User: The target is a cysteine-rich CPCC domain-containing protein from Tenericutes bacterium ADurb.BinA124, possibly just one domain of it.

Target sequence: MEEQRIKDGMKECMVCHNFTLPKKSKFEICEICKWQNDEVAHDNPDEPSGGPNEMSLNEARKAWREGRPIK

Starting antibody Fv: VH: QVKLVESGGGVVQPGRSLRLSCEASGFTDDFPLDHWVRQAPGKGLEWVAVIFYSGSLKYYADSVKGRFTISRDNSKNTVFMQMDSLRAEDTAVYYCHRTGGNPQSPVDYWGQGTLVTVSS VL: DIQMTQSPSTLSASVGDRVTITCRASQFIDGFLAWYQQKPGKAPKLLIYKASTLQSGVPSRFSGSGSETHFTLTISSLQPDDVATYYCQEYFLIESTFGQGTKVEIK

The two are predicted to dock like this:
């Protein structure tokens, strides 16, 4: 299970891996890739969480890689 | 097409400051990223800083954090880099480099570079 | 922080030779790798992005391959116009990193 890393007071976005989220982020949106932070999605990366994102984490990673919008 | 022109380079003593400018002419339809990339004489390329088009996101290489500040004025289509506390190892040609906002973008524009020499 | 290691540092080959340059990332970067060509006194020029996608206007003798951490740039038949220094760059992280460069010469 991947853990969100912290660097310089910022938390890792699990889609693009940049440190863009407040360290106590629960549902903040990454300004780079637009993924909304969601611990349930991180715990079950192949399934949509039923939370703020329509995509699963791994679907969003694929969309980011391909230059498609994250939903 | 986009043309980038750097200015503001020169010779300064260690501990002094310089301000670089990168003026863009032309537009892309994307939300571009604007970077500074430097190259010390006879050496390789080193990424230095990036600013997003909105100006709200900025990132720096560890070697310049706390000393360099990137900024932009979109009304002048210009990106700046304030370089404070300059050191000899900052001596380089500084290029501005425009890329696209997503991994699939082919956007690639470079300026001609401006030389910064830091020597006592 | 991702480190990019290029090899060789210098490569000398004959016109028509197949040339391969390698780039290794210190951690996973997926396919977010670019290759640049730089001639003396000029700004770099993008050749390949996303590891294997050829930039418009770049000759088809250039190709890129690799994924995750190991990447190659290949020139299938070296031409005099290809004398230059080549750099890889990871852009997986926004704080991106260039390799050290590979100087390609004609012997």

Where is the site?

Advisor: It spans helical residues R61, W64, R65 and E66, and loop residues K7, D8, C16 through T20, E31, I32 and G67. Target residues carry no prefix, while H: and L: mark the antibody's heavy and light chains, each numbered sequentially. Every structure and outcome here is computed, with nothing measured. Each round is compared with the parent, the best design so far.

User: H:P32, in CDR-H1, has no steady target contact. Is the H:P32→Y variant worse at binding than the parent?

Advisor: No, they're predicted to be comparable, so the parent stays. Tyrosine finds no steady contact either, though some CDR-H2 contacts shift.

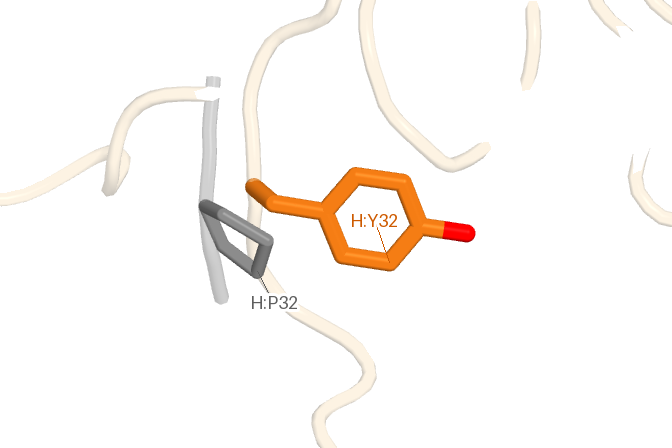
H:P32→Y has no target residue close enough to draw; close-ups show the old side chain gray, the new orange and target residues blue. Only one of the repeated predictions is pictured each time, with dashes for its possible hydrogen bonds; the description keeps to bonds found in a majority of the models.

User: L:F32, in CDR-L1, rests against W64 and R65. Would L:F32→I tighten or loosen the grip?

Advisor: Tighten it greatly, by prediction, making this the new parent. Isoleucine touches only R65, while H:N102 reaches W64, H:S56 hydrogen-bonds to E31 and H:Y59 to the F19 backbone. H:Q104 loses its hold on R65 and G67. The smaller side chain may let the loops settle better.

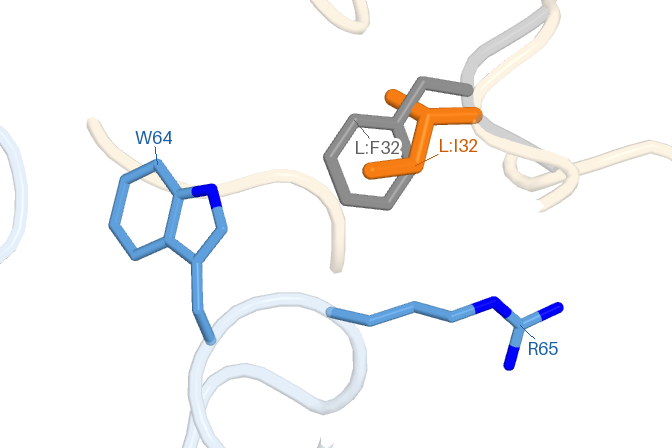
L:F32→I with target W64 and R65.

User: Nearby, L:D30 lies against R65, making a salt bridge and a backbone hydrogen bond. Quick question: does L:D30→M improve binding?

Advisor: No, it's predicted to bind far worse. The variant has no reliable pose, perhaps because methionine cannot offset the arginine's charge.

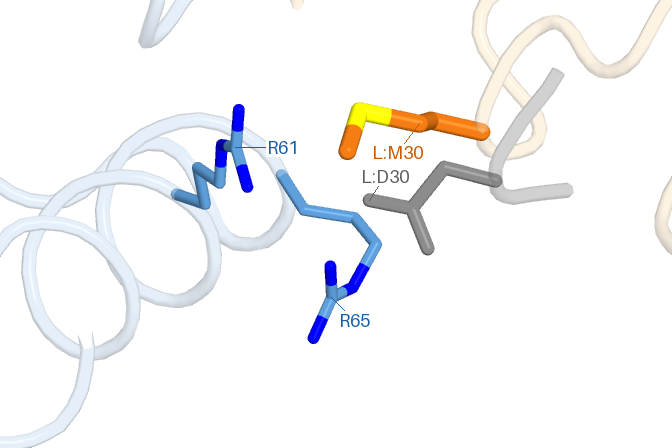
L:D30→M with target R61 and R65.

User: Is L:D30→S, replacing that same R65 partner, likely to strengthen binding?

Advisor: No, the expected binding is far weaker, again without a trustworthy pose. Serine is small and polar but uncharged, which suggests polarity alone is insufficient.

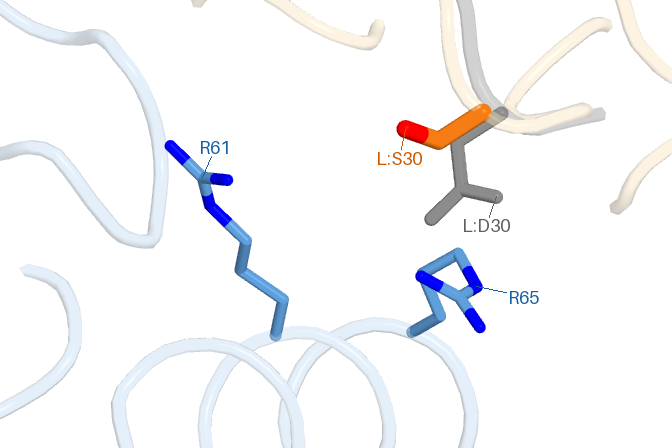
L:D30→S with target R61 and R65.

User: L:L93, in CDR-L3, leans on H17. Is the L:L93→P variant worse than the parent?

Advisor: Yes, far worse in the prediction, which cannot place it with confidence. Proline removes leucine's reach and restricts the backbone, possibly distorting the loop.

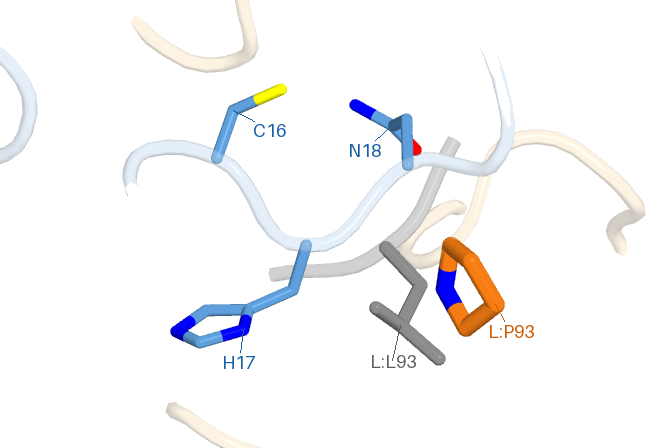
L:L93→P with target C16, H17 and N18.

User: H:N102, in CDR-H3, touches W64 and G67. Would H:N102→G tighten or loosen the grip?

Advisor: Loosen it, as modelled. Glycine only grazes W64, and despite small gains elsewhere, L:I32 loses R65 and L:I94 loses the target's I32. Asparagine's side chain probably helps seat the antibody.

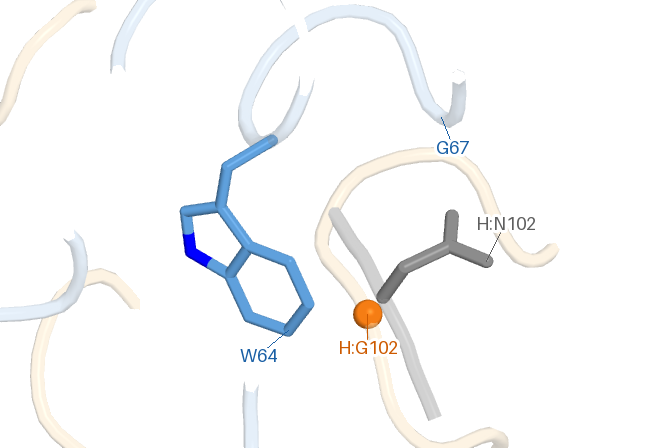
H:N102→G with target W64 and G67.

User: In the same loop, H:Q104 sits against E66. Does H:Q104→A make the antibody bind better?

Advisor: Yes, predicted binding goes up, and this becomes the parent. Alanine keeps the E66 contact, so the long, flexible glutamine seems unnecessary. The H:K65 salt bridge to D8 and the L:K50 contact with R65 disappear, so the contacts don't explain the gain.

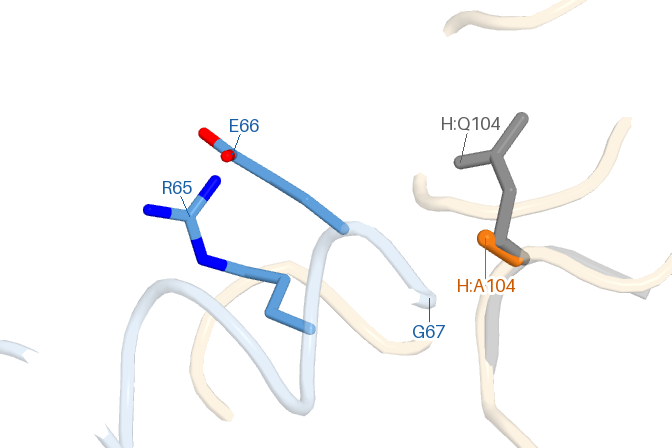
H:Q104→A with target R65, E66 and G67.

User: H:D108, also in CDR-H3, makes no lasting target contact. Is H:D108→N likely to strengthen binding?

Advisor: No, it's computed to be about neutral and isn't kept. Asparagine stays clear of the target too, although H:K65 regains its bridge to D8.

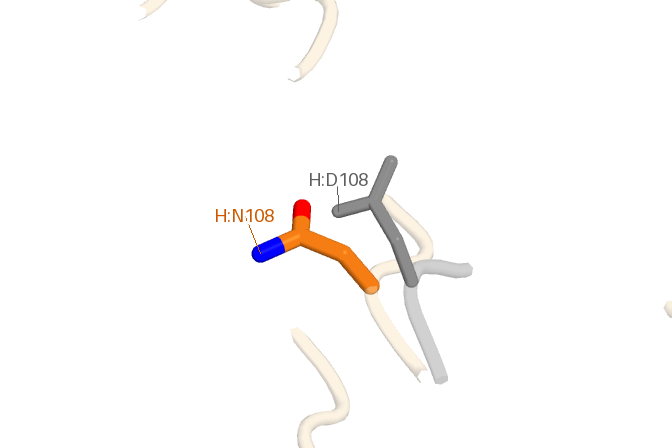
H:D108→N, with no target residue near enough to draw.

User: L:I94, in CDR-L3, nestles against the target's N18 and I32, with a backbone hydrogen bond to N18. Is the L:I94→T variant worse than the parent?

Advisor: Yes, predicted binding is far worse. Threonine still touches N18 but loses that bond and the target's I32, as H:Y59 also loses I32. New polar contacts elsewhere don't compensate. A hydroxyl probably suits this hydrophobic spot poorly.

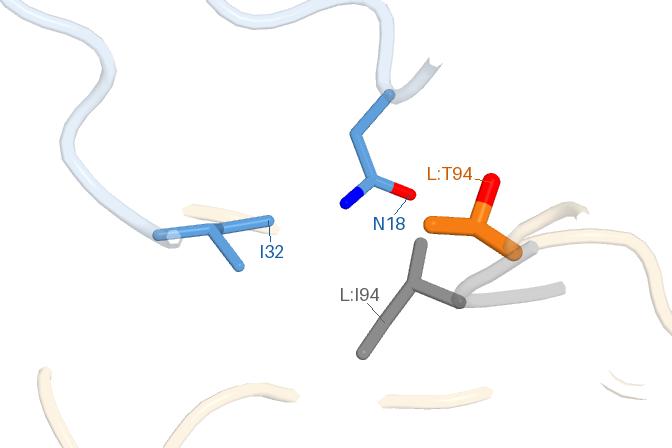
L:I94→T with target N18 and I32.

User: Back to H:N102, on W64 and G67. Would H:N102→P tighten or loosen the grip?

Advisor: Loosen it sharply, the prediction says. Proline keeps W64 but not G67. Like glycine, it lacks the amide side chain and alters backbone flexibility, and either could matter.

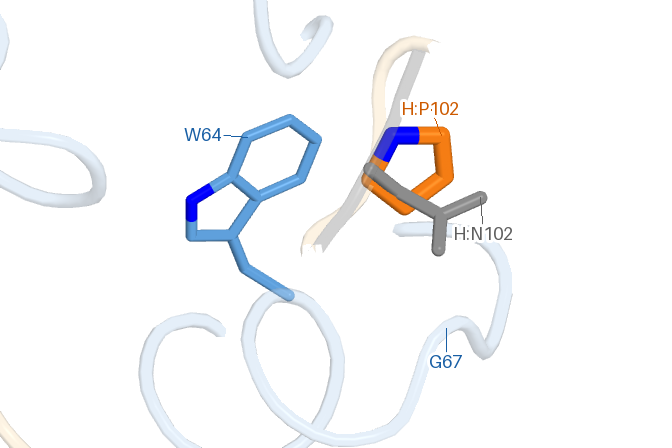
H:N102→P with target W64 and G67.

User: L:I32 presses on R65. Does L:I32→L improve binding?

Advisor: No, it's expected to bind worse. Leucine merely brushes R65. It matches isoleucine in size but, like phenylalanine, branches farther from the backbone, so shape probably matters here.

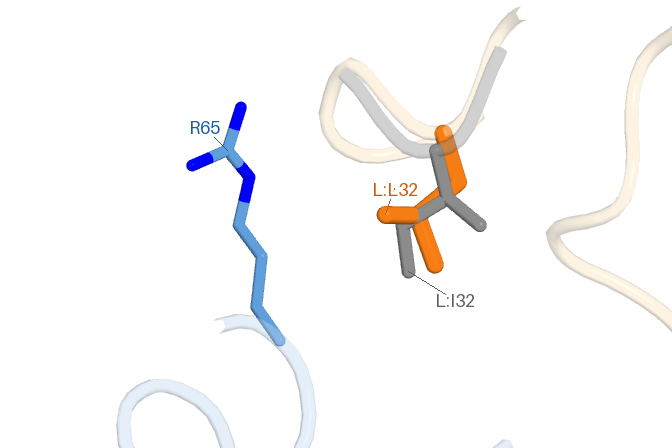
L:I32→L with target R65.

User: L:F92, in CDR-L3, rests on H17. Is L:F92→P likely to strengthen binding?

Advisor: No, it probably weakens it greatly, and no dependable pose is predicted. Proline takes away the aromatic ring and may also bend the loop.

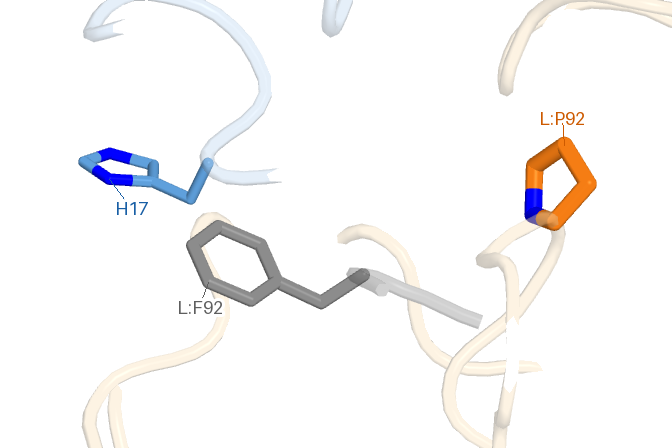
L:F92→P, laid onto the earlier design's pose, with target H17.

User: In the current parent, L:D30 only skims R61 and R65. Is the L:D30→G variant worse at binding?

Advisor: Yes, far worse by prediction, with no convincing pose. Such light contact doesn't explain that. All three replacements remove a negative charge near two arginines, so electrostatics or loop shape may be responsible.

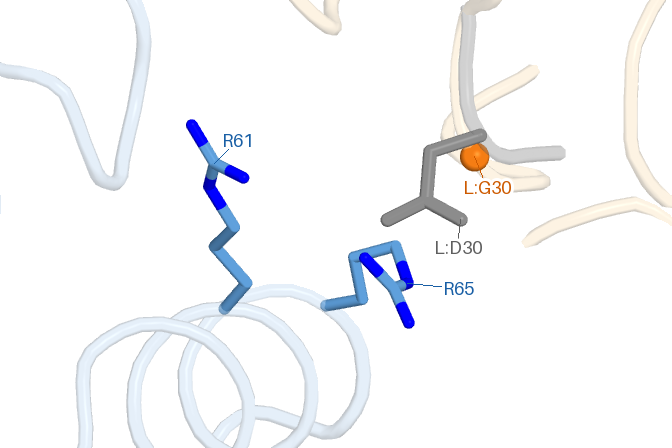
L:D30→G with target R61 and R65.

User: H:F52, in CDR-H2, contacts the target's I32. Would H:F52→L tighten or loosen the grip?

Advisor: Tighten it, as modelled, giving a new parent. Leucine touches both E31 and I32. H:L57 moves from E31 to T20 and H:K65 bridges to D8 again, while H:Y59 leaves I32. A smaller, more flexible hydrophobic group may fit this patch better.

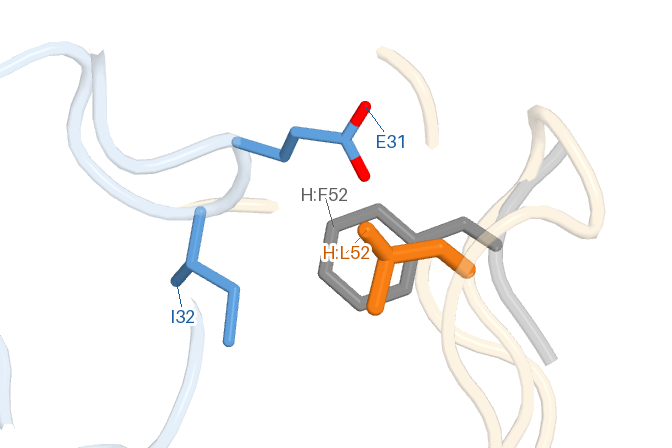
H:F52→L with target E31 and I32.

User: L:F92 still lies on H17. Does L:F92→R make the antibody bind better?

Advisor: No, predicted binding drops. Arginine makes only glancing contact with C16, H17 and N18. A flexible, charged chain seems a poor substitute for a ring against histidine.

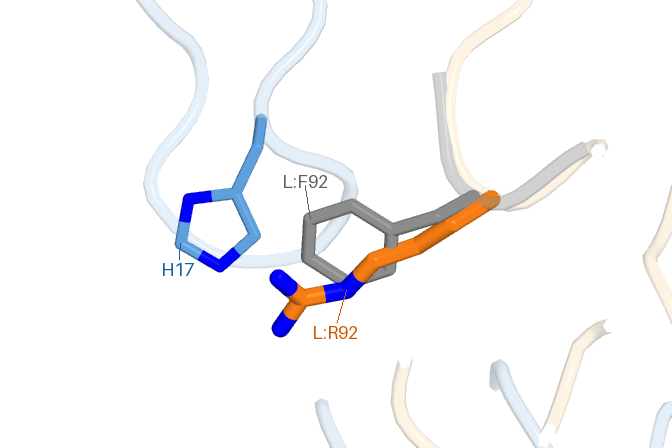
L:F92→R with target H17.

User: Is L:F92→Y, at that same H17 contact, likely to strengthen binding?

Advisor: No, it's predicted to be about neutral, so phenylalanine stays. Tyrosine keeps the contact and adds a hydrogen bond to H17. The shared ring appears to be what counts.

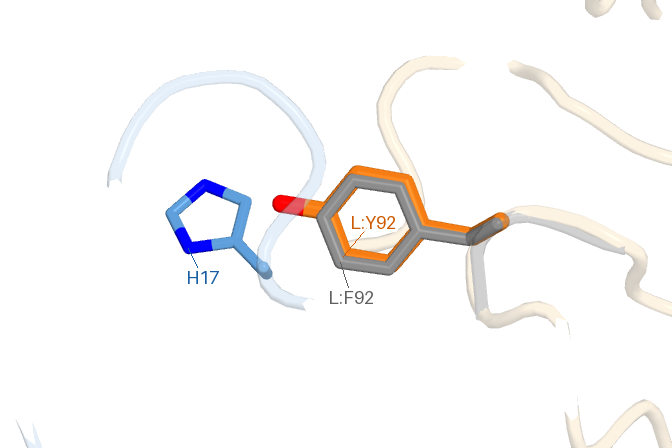
L:F92→Y with target H17.

User: H:Y59, in CDR-H2, hydrogen-bonds to the F19 backbone. Is the H:Y59→W variant worse than the parent?

Advisor: No, their computed binding is comparable, and the parent stays. Tryptophan trades that bond for contact with T20 and I32, while H:L52 loses E31 and I32. The gains and losses may cancel.

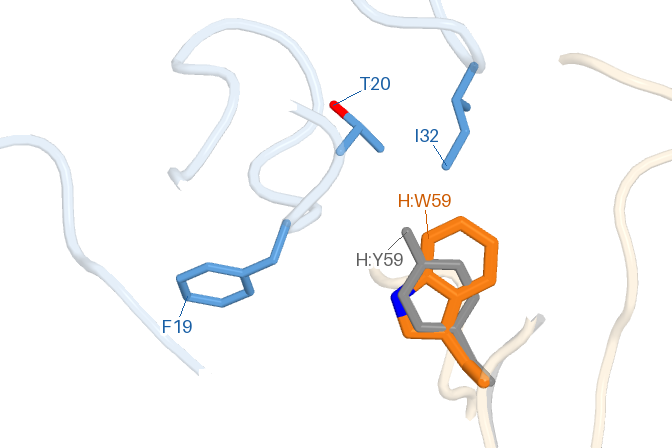
H:Y59→W with target F19, T20 and I32.

User: Which design is best overall?

Advisor: The one carrying L:F32→I + H:Q104→A + H:F52→L. It is predicted to bind far better than the start, with a confidently modelled interface.

Final sequence: VH: QVKLVESGGGVVQPGRSLRLSCEASGFTDDFPLDHWVRQAPGKGLEWVAVILYSGSLKYYADSVKGRFTISRDNSKNTVFMQMDSLRAEDTAVYYCHRTGGNPASPVDYWGQGTLVTVSS VL: DIQMTQSPSTLSASVGDRVTITCRASQFIDGILAWYQQKPGKAPKLLIYKASTLQSGVPSRFSGSGSETHFTLTISSLQPDDVATYYCQEYFLIESTFGQGTKVEIK

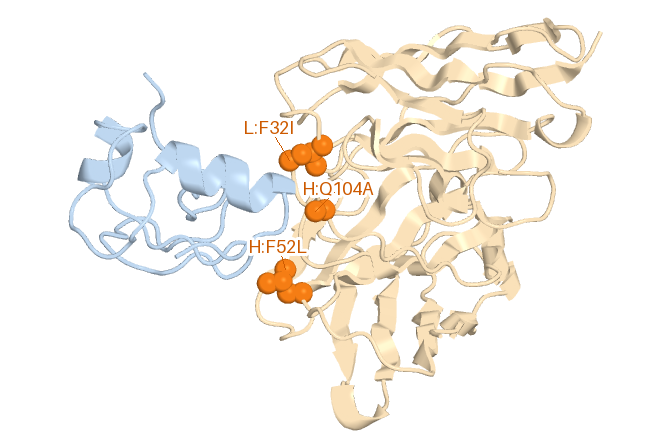
The whole final complex, with the target pale blue, the antibody pale orange and the side chains changed from the start as orange spheres.

User: What does this target want from a binder?

Advisor: Along the helix, the predictions favor aspartate at L:30 near R61 and R65, isoleucine at L:32 against R65, asparagine at H:102 on W64 and G67, and a small alanine at H:104 beside E66.

Against the loops, they favor phenylalanine or tyrosine at L:92 and leucine at L:93 for H17, isoleucine at L:94 for N18 and I32, and leucine at H:52 for E31 and I32. H:59 accepts tyrosine or tryptophan. The modelled interface also has H:P103 on W64 and R65, H:S56 bonded to E31, H:L57 on T20, and salt bridges from L:D1 and L:E95 to K7 and from H:K65 to D8, though no round changes those residues.

The predictions argue against removing the L:30 aspartate, proline at L:92, L:93 or H:102, glycine at H:102, arginine at L:92, threonine at L:94, and phenylalanine or leucine at L:32. Overall they favor a close fit over bulk, since every retained change makes a side chain smaller.